# Reading a nanobody interface, mutation by mutation

The target is a Xylariales protein annotated as an AbiEii nucleotidyl transferase toxin of a type IV toxin–antitoxin system, possibly a single domain of it.

Target sequence: MPRMKTELTSEDIDVALHALDVMFGESPLLMSVAPIRFMVVGGTMAVKYFQVRSMTKDVDYLTDPNIDSDKMYRAEIRTAVQRVANALDMEEDWFNDEVKLWIHAPKRLGLFLESVEQNIVIFQGTNMTIYAARLDWQLERKLRRITNGKQTAQSNKDVSDAVAILSYLKGDGPPLRAADLEAMNFNGFEGSMSKGVRKVREEYKKRFEEDGIVD

Starting nanobody sequence: QVQLQESGGGLVQAGGSLRLSCAASGGTFSLRTMGWFRQAPGKEREFVAASMGSFSNTYYADSVRGRFTISRDNAKNTVYLEMNSLKPEDTAVYYCAASRIFLGRFSLPESYAFWGQGTQVTVSS

Predicted complex (target, then binder):
Amino acid sequence: MPRMKTELTSEDIDVALHALDVMFGESPLLMSVAPIRFMVVGGTMAVKYFQVRSMTKDVDYLTDPNIDSDKMYRAEIRTAVQRVANALDMEEDWFNDEVKLWIHAPKRLGLFLESVEQNIVIFQGTNMTIYAARLDWQLERKLRRITNGKQTAQSNKDVSDAVAILSYLKGDGPPLRAADLEAMNFNGFEGSMSKGVRKVREEYKKRFEEDGIVD
Amino acid sequence: QVQLQESGGGLVQAGGSLRLSCAASGGTFSLRTMGWFRQAPGKEREFVAASMGSFSNTYYADSVRGRFTISRDNAKNTVYLEMNSLKPEDTAVYYCAASRIFLGRFSLPESYAFWGQGTQVTVSS
Repeated sequence: MPRMKTELTSEDIDVALHALDVMFGESPLLMSVAPIRFMVVGGTMAVKYFQVRSMTKDVDYLTDPNIDSDKMYRAEIRTAVQRVANALDMEEDWFNDEVKLWIHAPKRLGLFLESVEQNIVIFQGTNMTIYAARLDWQLERKLRRITNGKQTAQSNKDVSDAVAILSYLKGDGPPLRAADLEAMNFNGFEGSMSKGVRKVREEYKKRFEEDGIVD
Repeated sequence: QVQLQESGGGLVQAGGSLRLSCAASGGTFSLRTMGWFRQAPGKEREFVAASMGSFSNTYYADSVRGRFTISRDNAKNTVYLEMNSLKPEDTAVYYCAASRIFLGRFSLPESYAFWGQGTQVTVSS
């Protein structure tokens, strides 16, 4: 008996996204607004872009807010996602927008458009395009999760993912300033990020034997 | 779709000072890495200085460290290059460049998506 996939490799994601792109092409409603743009965060970034993990549970996305505001498009996208899940024996929510709960509604369009302008393309189909969310926004989110003392296993993944993001932001340049990282507040969240910054600073230095963050 | 316009170039005696400006149009200026490059006749375009977008980091080529200062004014969408203690070897066309967003390889010209037309700086002996 086939087993339902609960973890996705880079190749699993590619196959599923290609199938989703085809399903979009079969919908007259979705074709009226194609190509449909999305941004992604979380484990998909770690598997597809940074390549620091081999598997992730899902693809966590935000749909173009101009399309997402219409319940008919949302429902049709959801139907296509469910058809892919059934066809590939995947969990129903392999492609989900749970990140939406962590973005204040008035800020969603701005974040989305800035992510499109960043122009890091994770997937390019005929009928859909997926962009990476702004890397600095993703780093702030990881730093806040690390600081808030989440479970040890998830905290290790968050630290590893944050180090990967920091490495891309720093590149060949000098270390970033701890004060700049601690001052990030793209969504208006309250609270210190000092613990997260310290943990990421320590792990970066351990992994690369050089400073990624300084005072 | 960013457009960049340099200004402030000219002729100056060795030891003198100049301030270059680069006005940017288009959104998200505060998130872009802004760079200055220069090209002397018969030479390749070389990195001078960069100002990182979301962060306070600045970077300088060894040949200008201590003499040049890059700064930015996000309210005016403008980046500046203050050039002091100028030498004849600083003579070049100076180009302003902008990244898309979050550039980590700021010393490489190919990492910048948008370029100005350049402004001539001539330092006489």

The target's site combines acidic residues (Glu114, Glu117, Asp136, Asp172, Asp180), Arg134, a nonpolar patch (Leu169, Leu176, Leu181, Met184) and the Gly173–Pro175 loop. Numbering is sequential along each chain, with no antibody scheme. Mutations are always in the nanobody, and every residue discussed beyond position 112 is the target's.

The structures are computed, so every effect on binding is a prediction rather than a measurement. Each trial is compared with the current lead, initially the starting nanobody.

## Trial 1: Met52→Phe/Ser54→Arg/Arg105→Val

Problem: Is Met52→Phe/Ser54→Arg/Arg105→Val predicted to improve on the current lead?

Solution: No, it is a predicted step backward. In the lead, CDR2's Met52 rests against target Leu176 and Ser54 hydrogen-bonds to Asp136, while CDR3's Arg105 forms a salt bridge with Asp172. The variant cannot be placed reliably. Crowding in CDR2 and the lost charge pair are both plausible causes.

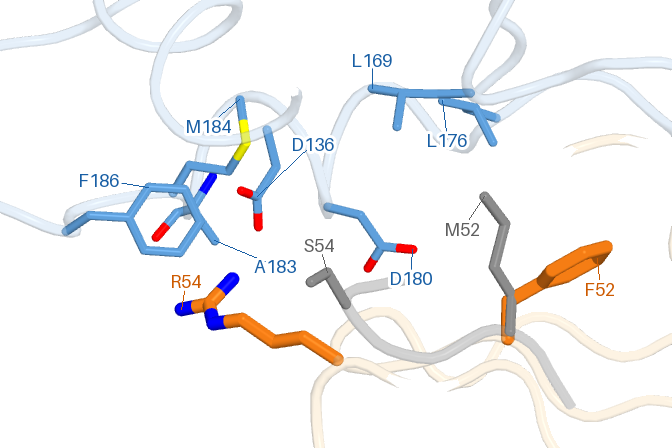
Ser54→Arg and Met52→Phe on the earlier pose near Asp136 and Leu176, with old side chains gray, new ones orange and target residues blue. Each close-up shows one of several predicted models, with close polar atoms joined by dashes; the description keeps to bonds found in a majority of the models.

## Trial 2: Phe55→Tyr/Arg105→Asn

Problem: Predict the effect of Phe55→Tyr/Arg105→Asn on complex formation.

Solution: Complex formation is predicted to be disfavoured. CDR2's Phe55 nestles among target Leu169, Leu176, Asp180, Leu181 and Met184, a mostly oily setting where a hydroxyl may be costly to bury. Asn105 also gives up the charge that pairs with Asp172. No dependable pose emerges to separate these explanations.

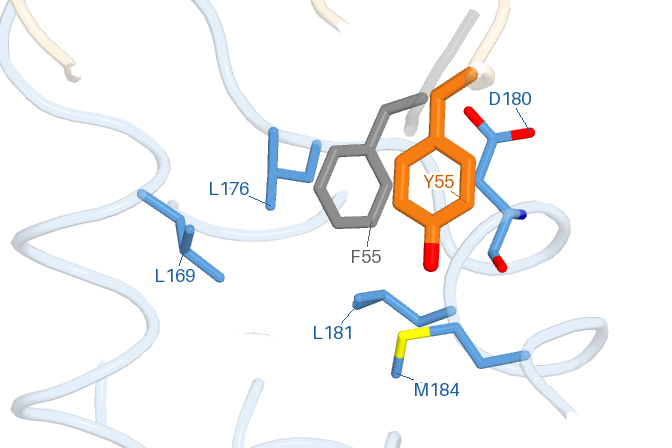
Phe55→Tyr on the earlier pose, among target Leu169, Leu176, Leu181 and Met184.

## Trial 3: Arg100→Gln/Ile101→Phe

Problem: Characterise the binding outcome of Arg100→Gln/Ile101→Phe.

Solution: Predicted binding improves, and this becomes the current lead. In CDR3, Ile101 packs against target Gln118, whereas the broader Phe101 covers Glu117 too. Position 100 only grazes the target as either residue. CDR1's Thr28 gains a backbone hydrogen bond to Glu117. The ring may be what helps, but neither mutation is tested alone.

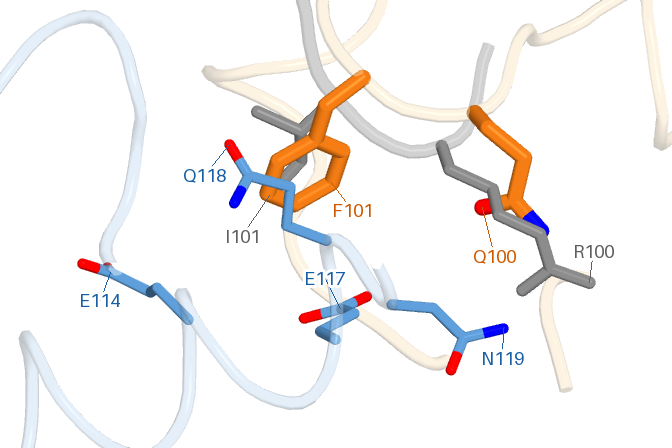
Ile101→Phe and Arg100→Gln beside target Glu117, Gln118 and Asn119.

## Trial 4: Leu31→Ser/Phe101→Asn/Gly104→Tyr

Problem: With Leu31→Ser/Phe101→Asn/Gly104→Tyr, is binding tightened or loosened?

Solution: Greatly loosened, by the look of the prediction. Small polar residues replace CDR1's Leu31, which lies against target Glu114 and Arg134, and Phe101, which covers Glu117 and Gln118. Tyrosine adds bulk where Gly104 skims the Lys170–Gly173 loop. Lost packing and crowding could both contribute, though the variant's placement is too uncertain to tell.

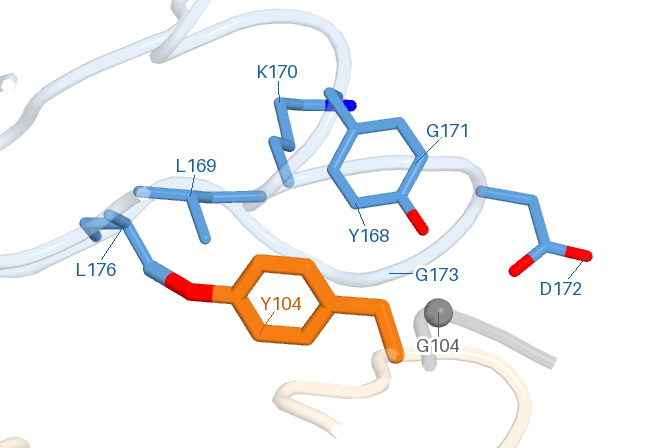
Gly104→Tyr beside target Lys170, Gly171, Asp172 and Gly173.

## Trial 5: Gly27→Asn/Leu31→Glu

Problem: Would you expect Gly27→Asn/Leu31→Glu to improve on the current lead?

Solution: No, the model makes it a step backward. Glu31 forms a salt bridge with target Arg134 and touches Phe186, but brings negative charge close to Glu114, where leucine simply packs. Asn27 loses glycine's faint contact with Glu117, and Thr28 loses both hydrogen bonds to that residue. The new salt bridge apparently cannot cover these costs.

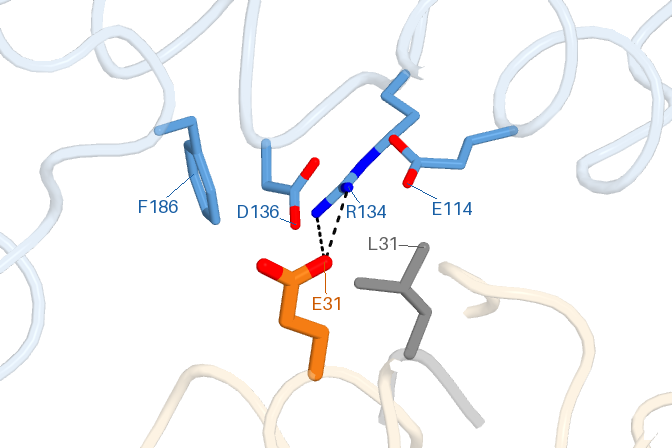
Leu31→Glu with target Glu114, Arg134 and Phe186.

## Trial 6: Thr28→Tyr/Ser56→Arg/Phe101→Leu

Problem: Predict how Thr28→Tyr/Ser56→Arg/Phe101→Leu affects complex formation.

Solution: It is predicted to be essentially unaffected, and the lead stays. Tyr28 trades threonine's hydrogen bonds to target Glu117 for packing on Glu114 and Glu117. In CDR2, Arg56 loses serine's two hydrogen bonds to Asp180. Leu101 keeps phenylalanine's partners and adds Glu114, while the nanobody's Phe106 and Ser107 gain hydrogen bonds to Asp172. Gains and losses may cancel.

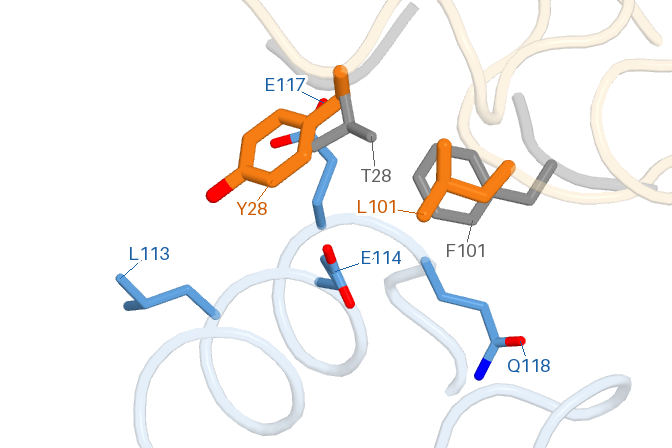
Phe101→Leu and Thr28→Tyr beside target Glu114, Glu117 and Gln118.

## Trial 7: Ser54→Phe

Problem: Characterise binding after Ser54→Phe.

Solution: Predicted binding is impaired. The ring reaches target Ala183, Met184 and Phe186, but serine's hydrogen bond to Asp136 is gone. As the only mutation, it suggests that a small polar partner for the aspartate is worth more here than extra nonpolar contact.

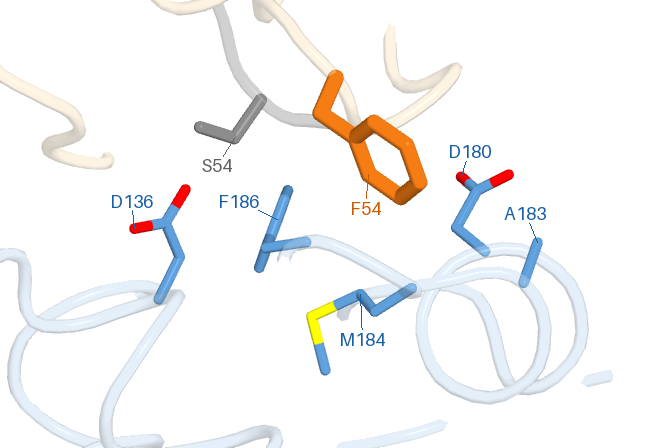
Ser54→Phe with target Asp136, Ala183, Met184 and Phe186.

## Trial 8: Asn57→His/Phe101→Thr/Phe102→Ile

Problem: Does Asn57→His/Phe101→Thr/Phe102→Ile tighten or loosen binding?

Solution: It loosens it, according to the model. In the lead, CDR2's Asn57 hydrogen-bonds to the backbone of target Pro175, Phe101 covers Glu117 and Gln118, and Phe102 touches Gln118, Asp136 and Leu169. Histidine changes the bonding geometry and both rings give way to smaller, branched side chains. Without a trustworthy pose, no single cause stands out.

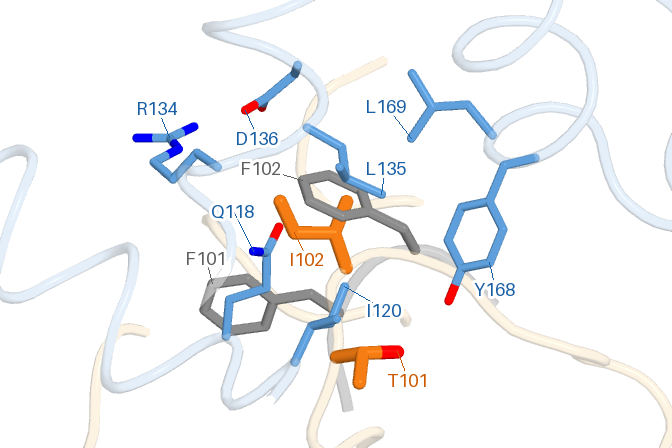
Phe102→Ile and Phe101→Thr near target Gln118, Asp136 and Leu169.

## Trial 9: Gly27→Lys/Thr28→Asn/Ser56→His

Problem: Is Gly27→Lys/Thr28→Asn/Ser56→His a predicted improvement on the current lead?

Solution: No, a predicted step backward. Lysine might seem suited to target Glu117, which Gly27 brushes. However, the variant also replaces Thr28 and Ser56, which hold Glu117 and Asp180 through both backbone and side chain. Disturbing both may be too much, and no convincing complex is found.

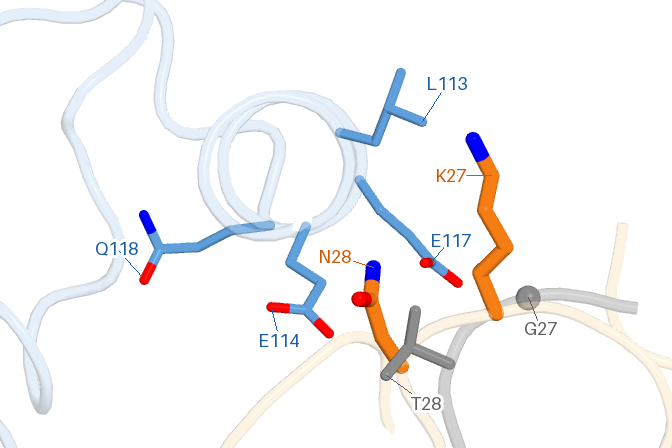
Thr28→Asn and Gly27→Lys on the earlier pose, near target Glu114 and Glu117.

## Trial 10: Leu108→Pro

Problem: Predict the effect of Leu108→Pro on complex formation.

Solution: Complex formation is predicted to be favoured, and the mutation is carried forward. Neither residue at this CDR3 position makes lasting contact with the target. Elsewhere, Asn57 gains packing on target Pro174 and a hydrogen bond to its backbone. Proline restricts backbone motion and may steady CDR3, but the contacts alone do not explain the effect.

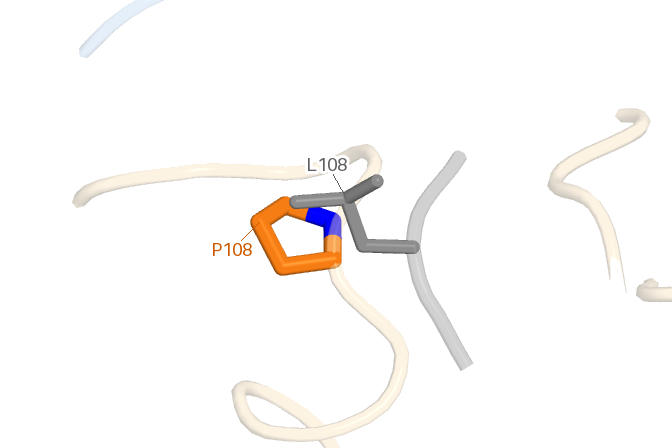
Leu108→Pro, with no target residue close enough to be drawn.

## Trial 11: Arg32→Tyr/Phe102→Asp

Problem: Characterise the binding outcome of Arg32→Tyr/Phe102→Asp.

Solution: Predicted binding is about unchanged, so the lead stays. In CDR1, Arg32's salt bridge with target Glu117 becomes a hydrogen bond plus packing from Tyr32. Asp102 touches Ile120 in place of phenylalanine's partners, Asp136 and Leu169, and Gln100 loses a hydrogen bond to Glu117's backbone. These exchanges seem to balance.

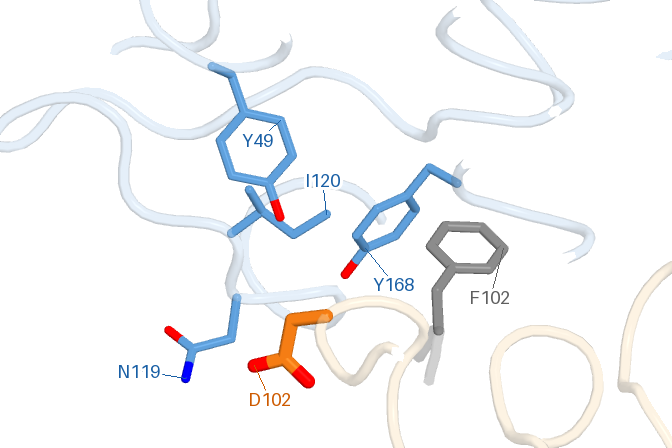
Phe102→Asp, with the old binder laid onto the new pose, near target Tyr49, Ile120 and Tyr168.

## Trial 12: Gly27→Ala/Phe106→Ser

Problem: With Gly27→Ala/Phe106→Ser, is binding tightened or loosened?

Solution: Sharply loosened, going by the model. CDR3's Ser106 makes two hydrogen bonds to target Asp172, replacing phenylalanine's packing on Gly173. Ala27 has no stable contact, Thr28 loses its backbone bond to Glu117, and Met52 leaves Leu176. Exposed hydrogen bonds compete with water and may repay little of this, though either mutation could be responsible.

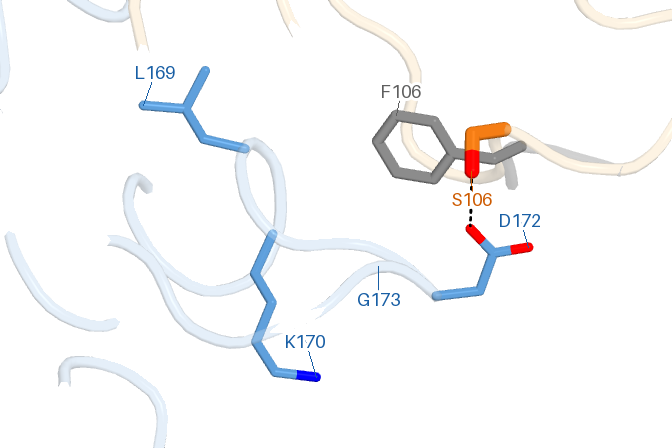
Phe106→Ser beside target Asp172 and Gly173.

## Trial 13: Thr28→Ser

Problem: Is Thr28→Ser expected to improve on the current lead?

Solution: No, it is computed to be a step backward. Serine keeps the side-chain hydrogen bond to target Glu117 but loses the backbone one. Phe101 gains contact with Glu114, while Asn57 stops packing on Pro174. Threonine's methyl group may help hold CDR1 where both bonds can form.

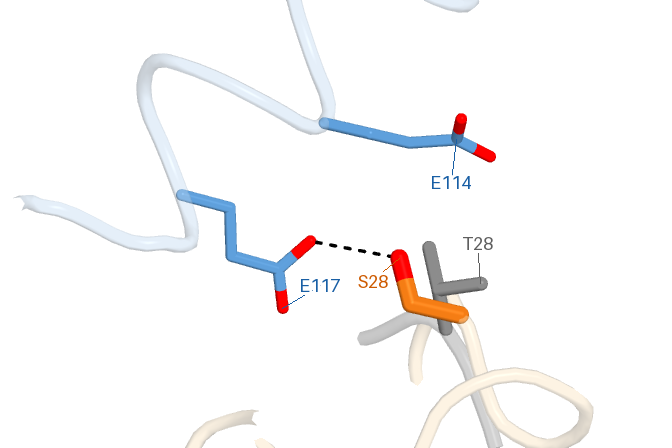
Thr28→Ser beside target Glu114 and Glu117.

## Trial 14: Gln100→Arg/Phe102→Asp

Problem: Predict how Gln100→Arg/Phe102→Asp affects complex formation.

Solution: It is predicted to be favoured, giving a new current lead. Gln100 hydrogen-bonds to the backbone of target Glu117 and packs on Asn119, while the restored arginine only grazes that stretch. Asp102 gives up packing on Asp136 and Leu169 and sits near Asp136's like charge. Phe106 also loses its packing on Gly173. These contacts do not account for the gain.

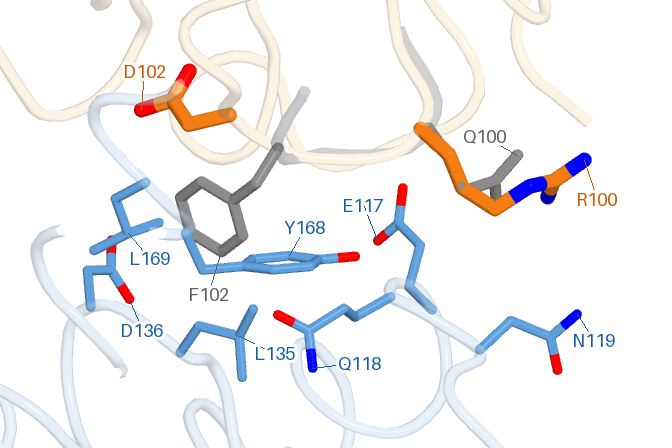
Phe102→Asp and Gln100→Arg near target Glu117, Asn119, Asp136 and Leu169.

## Trial 15: Ser56→Val/Phe106→Lys

Problem: Characterise binding after Ser56→Val/Phe106→Lys.

Solution: Predicted binding is severely impaired. Valine has no hydroxyl, and both of Ser56's hydrogen bonds to target Asp180 disappear. Lys106 finds no steady partner where phenylalanine brushes Gly173 and Pro174. The nanobody adopts a different pose, so the damage cannot be pinned on one position.

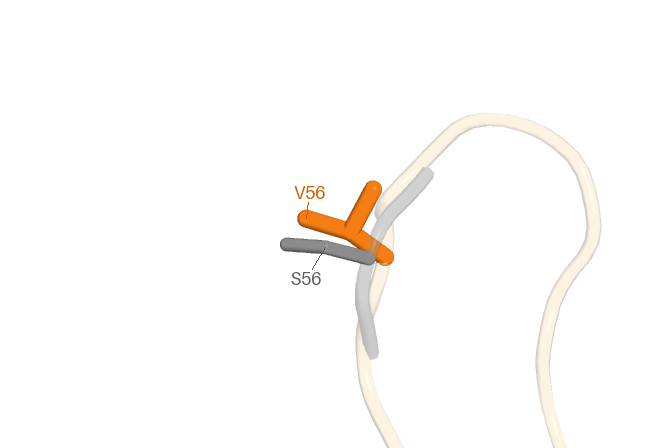
Ser56→Val, with the old binder laid onto the new pose and no target residue close enough to be drawn.

## Trial 16: Arg32→Tyr/Thr33→Val/Tyr59→Trp

Problem: Does Arg32→Tyr/Thr33→Val/Tyr59→Trp tighten or loosen binding?

Solution: It tightens it, by the look of the model, and all three mutations are kept. Tyr32 again swaps the salt bridge with target Glu117 for a hydrogen bond, while position 33 has no steady contact before or after. CDR2's Trp59 lies on Gly173 and Pro174, which tyrosine does not hold in the previous lead; glycine and proline offer a good surface for a broad ring.

The nanobody's Arg105, Phe106 and Ser107 gain contacts with Asp172, and Asp102 no longer crowds Asp136, although Phe101 leaves Leu135 and Tyr168. The credit belongs to the trio.

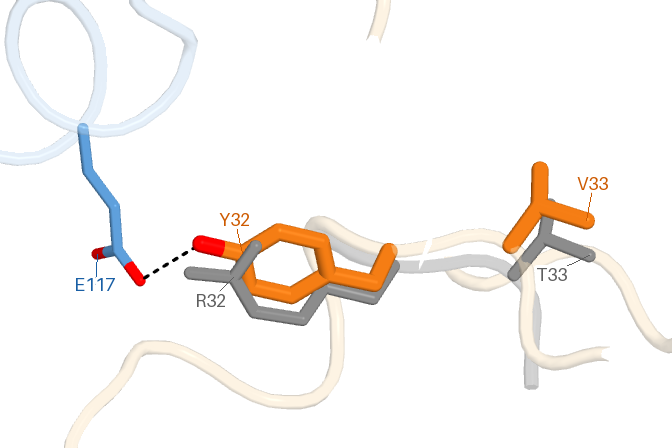
Arg32→Tyr and Thr33→Val with target Glu117.

## Trial 17: Ser30→Val/Ser56→Glu

Problem: Is Ser30→Val/Ser56→Glu predicted to improve on the current lead?

Solution: No, it is a large predicted step backward. Glu56 retains the backbone hydrogen bond to target Asp180 but replaces serine's hydroxyl with a like charge, which probably repels. In CDR1, Val30 loses serine's light touch on Arg134. Ser54's hydrogen bond to Arg134 also goes, along with some packing by Thr28 and Leu31.

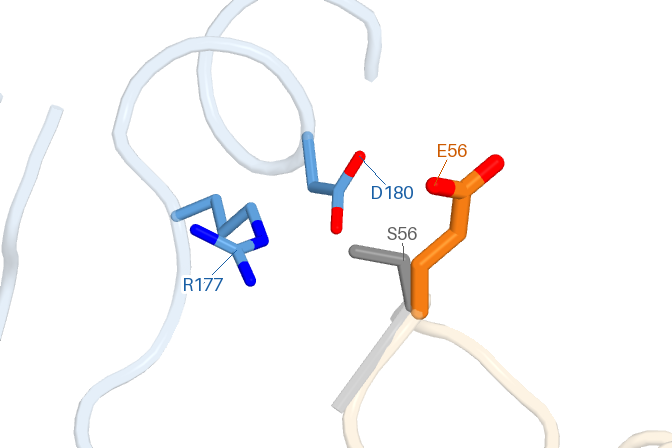
Ser56→Glu beside target Arg177 and Asp180.

## The final design

The best design comes from trial 16 and carries Arg32→Tyr/Thr33→Val/Tyr59→Trp/Ile101→Phe/Phe102→Asp/Leu108→Pro. It is predicted to bind far better than the start, with a confidently modelled interface.

Final nanobody sequence: QVQLQESGGGLVQAGGSLRLSCAASGGTFSLYVMGWFRQAPGKEREFVAASMGSFSNTWYADSVRGRFTISRDNAKNTVYLEMNSLKPEDTAVYYCAASRFDLGRFSPPESYAFWGQGTQVTVSS

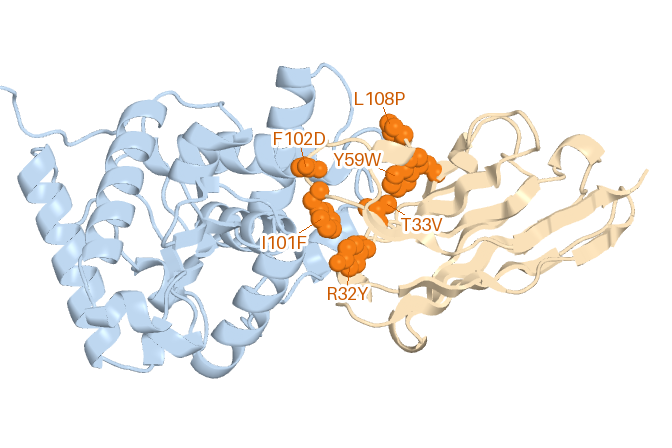
The final complex, with the target pale blue, the binder pale orange and side chains that differ from the start as orange spheres.

## What this target wants from a binder

The predictions favour a CDR2 that puts Phe55 in the target's nonpolar patch, flanked by small hydroxyl residues: Ser54 for Asp136 and Arg134, and Ser56 for Asp180. Met52 covers Leu176, Asn57 bonds to the backbone of Pro174 and Pro175, and Trp59 lies across Gly173 and Pro174.

On the target's Glu114–Gln118 helix, they favour hydrogen bonds to Glu117 from Thr28 and Tyr32, with nonpolar packing from Leu31 and Phe101. In CDR3, Arg105, Phe106 and Ser107 gather around Asp172, and Pro108 helps without steady contact of its own.

They disfavour phenylalanine at 54 and serine at 28, each tested alone. Combined mutations also caution against acids at 31 or 56, small polar residues at 101, and replacing Gly27, Arg105 or Phe106. A new salt bridge or hydrogen bond is no guarantee of better predicted binding when it displaces contacts already in place.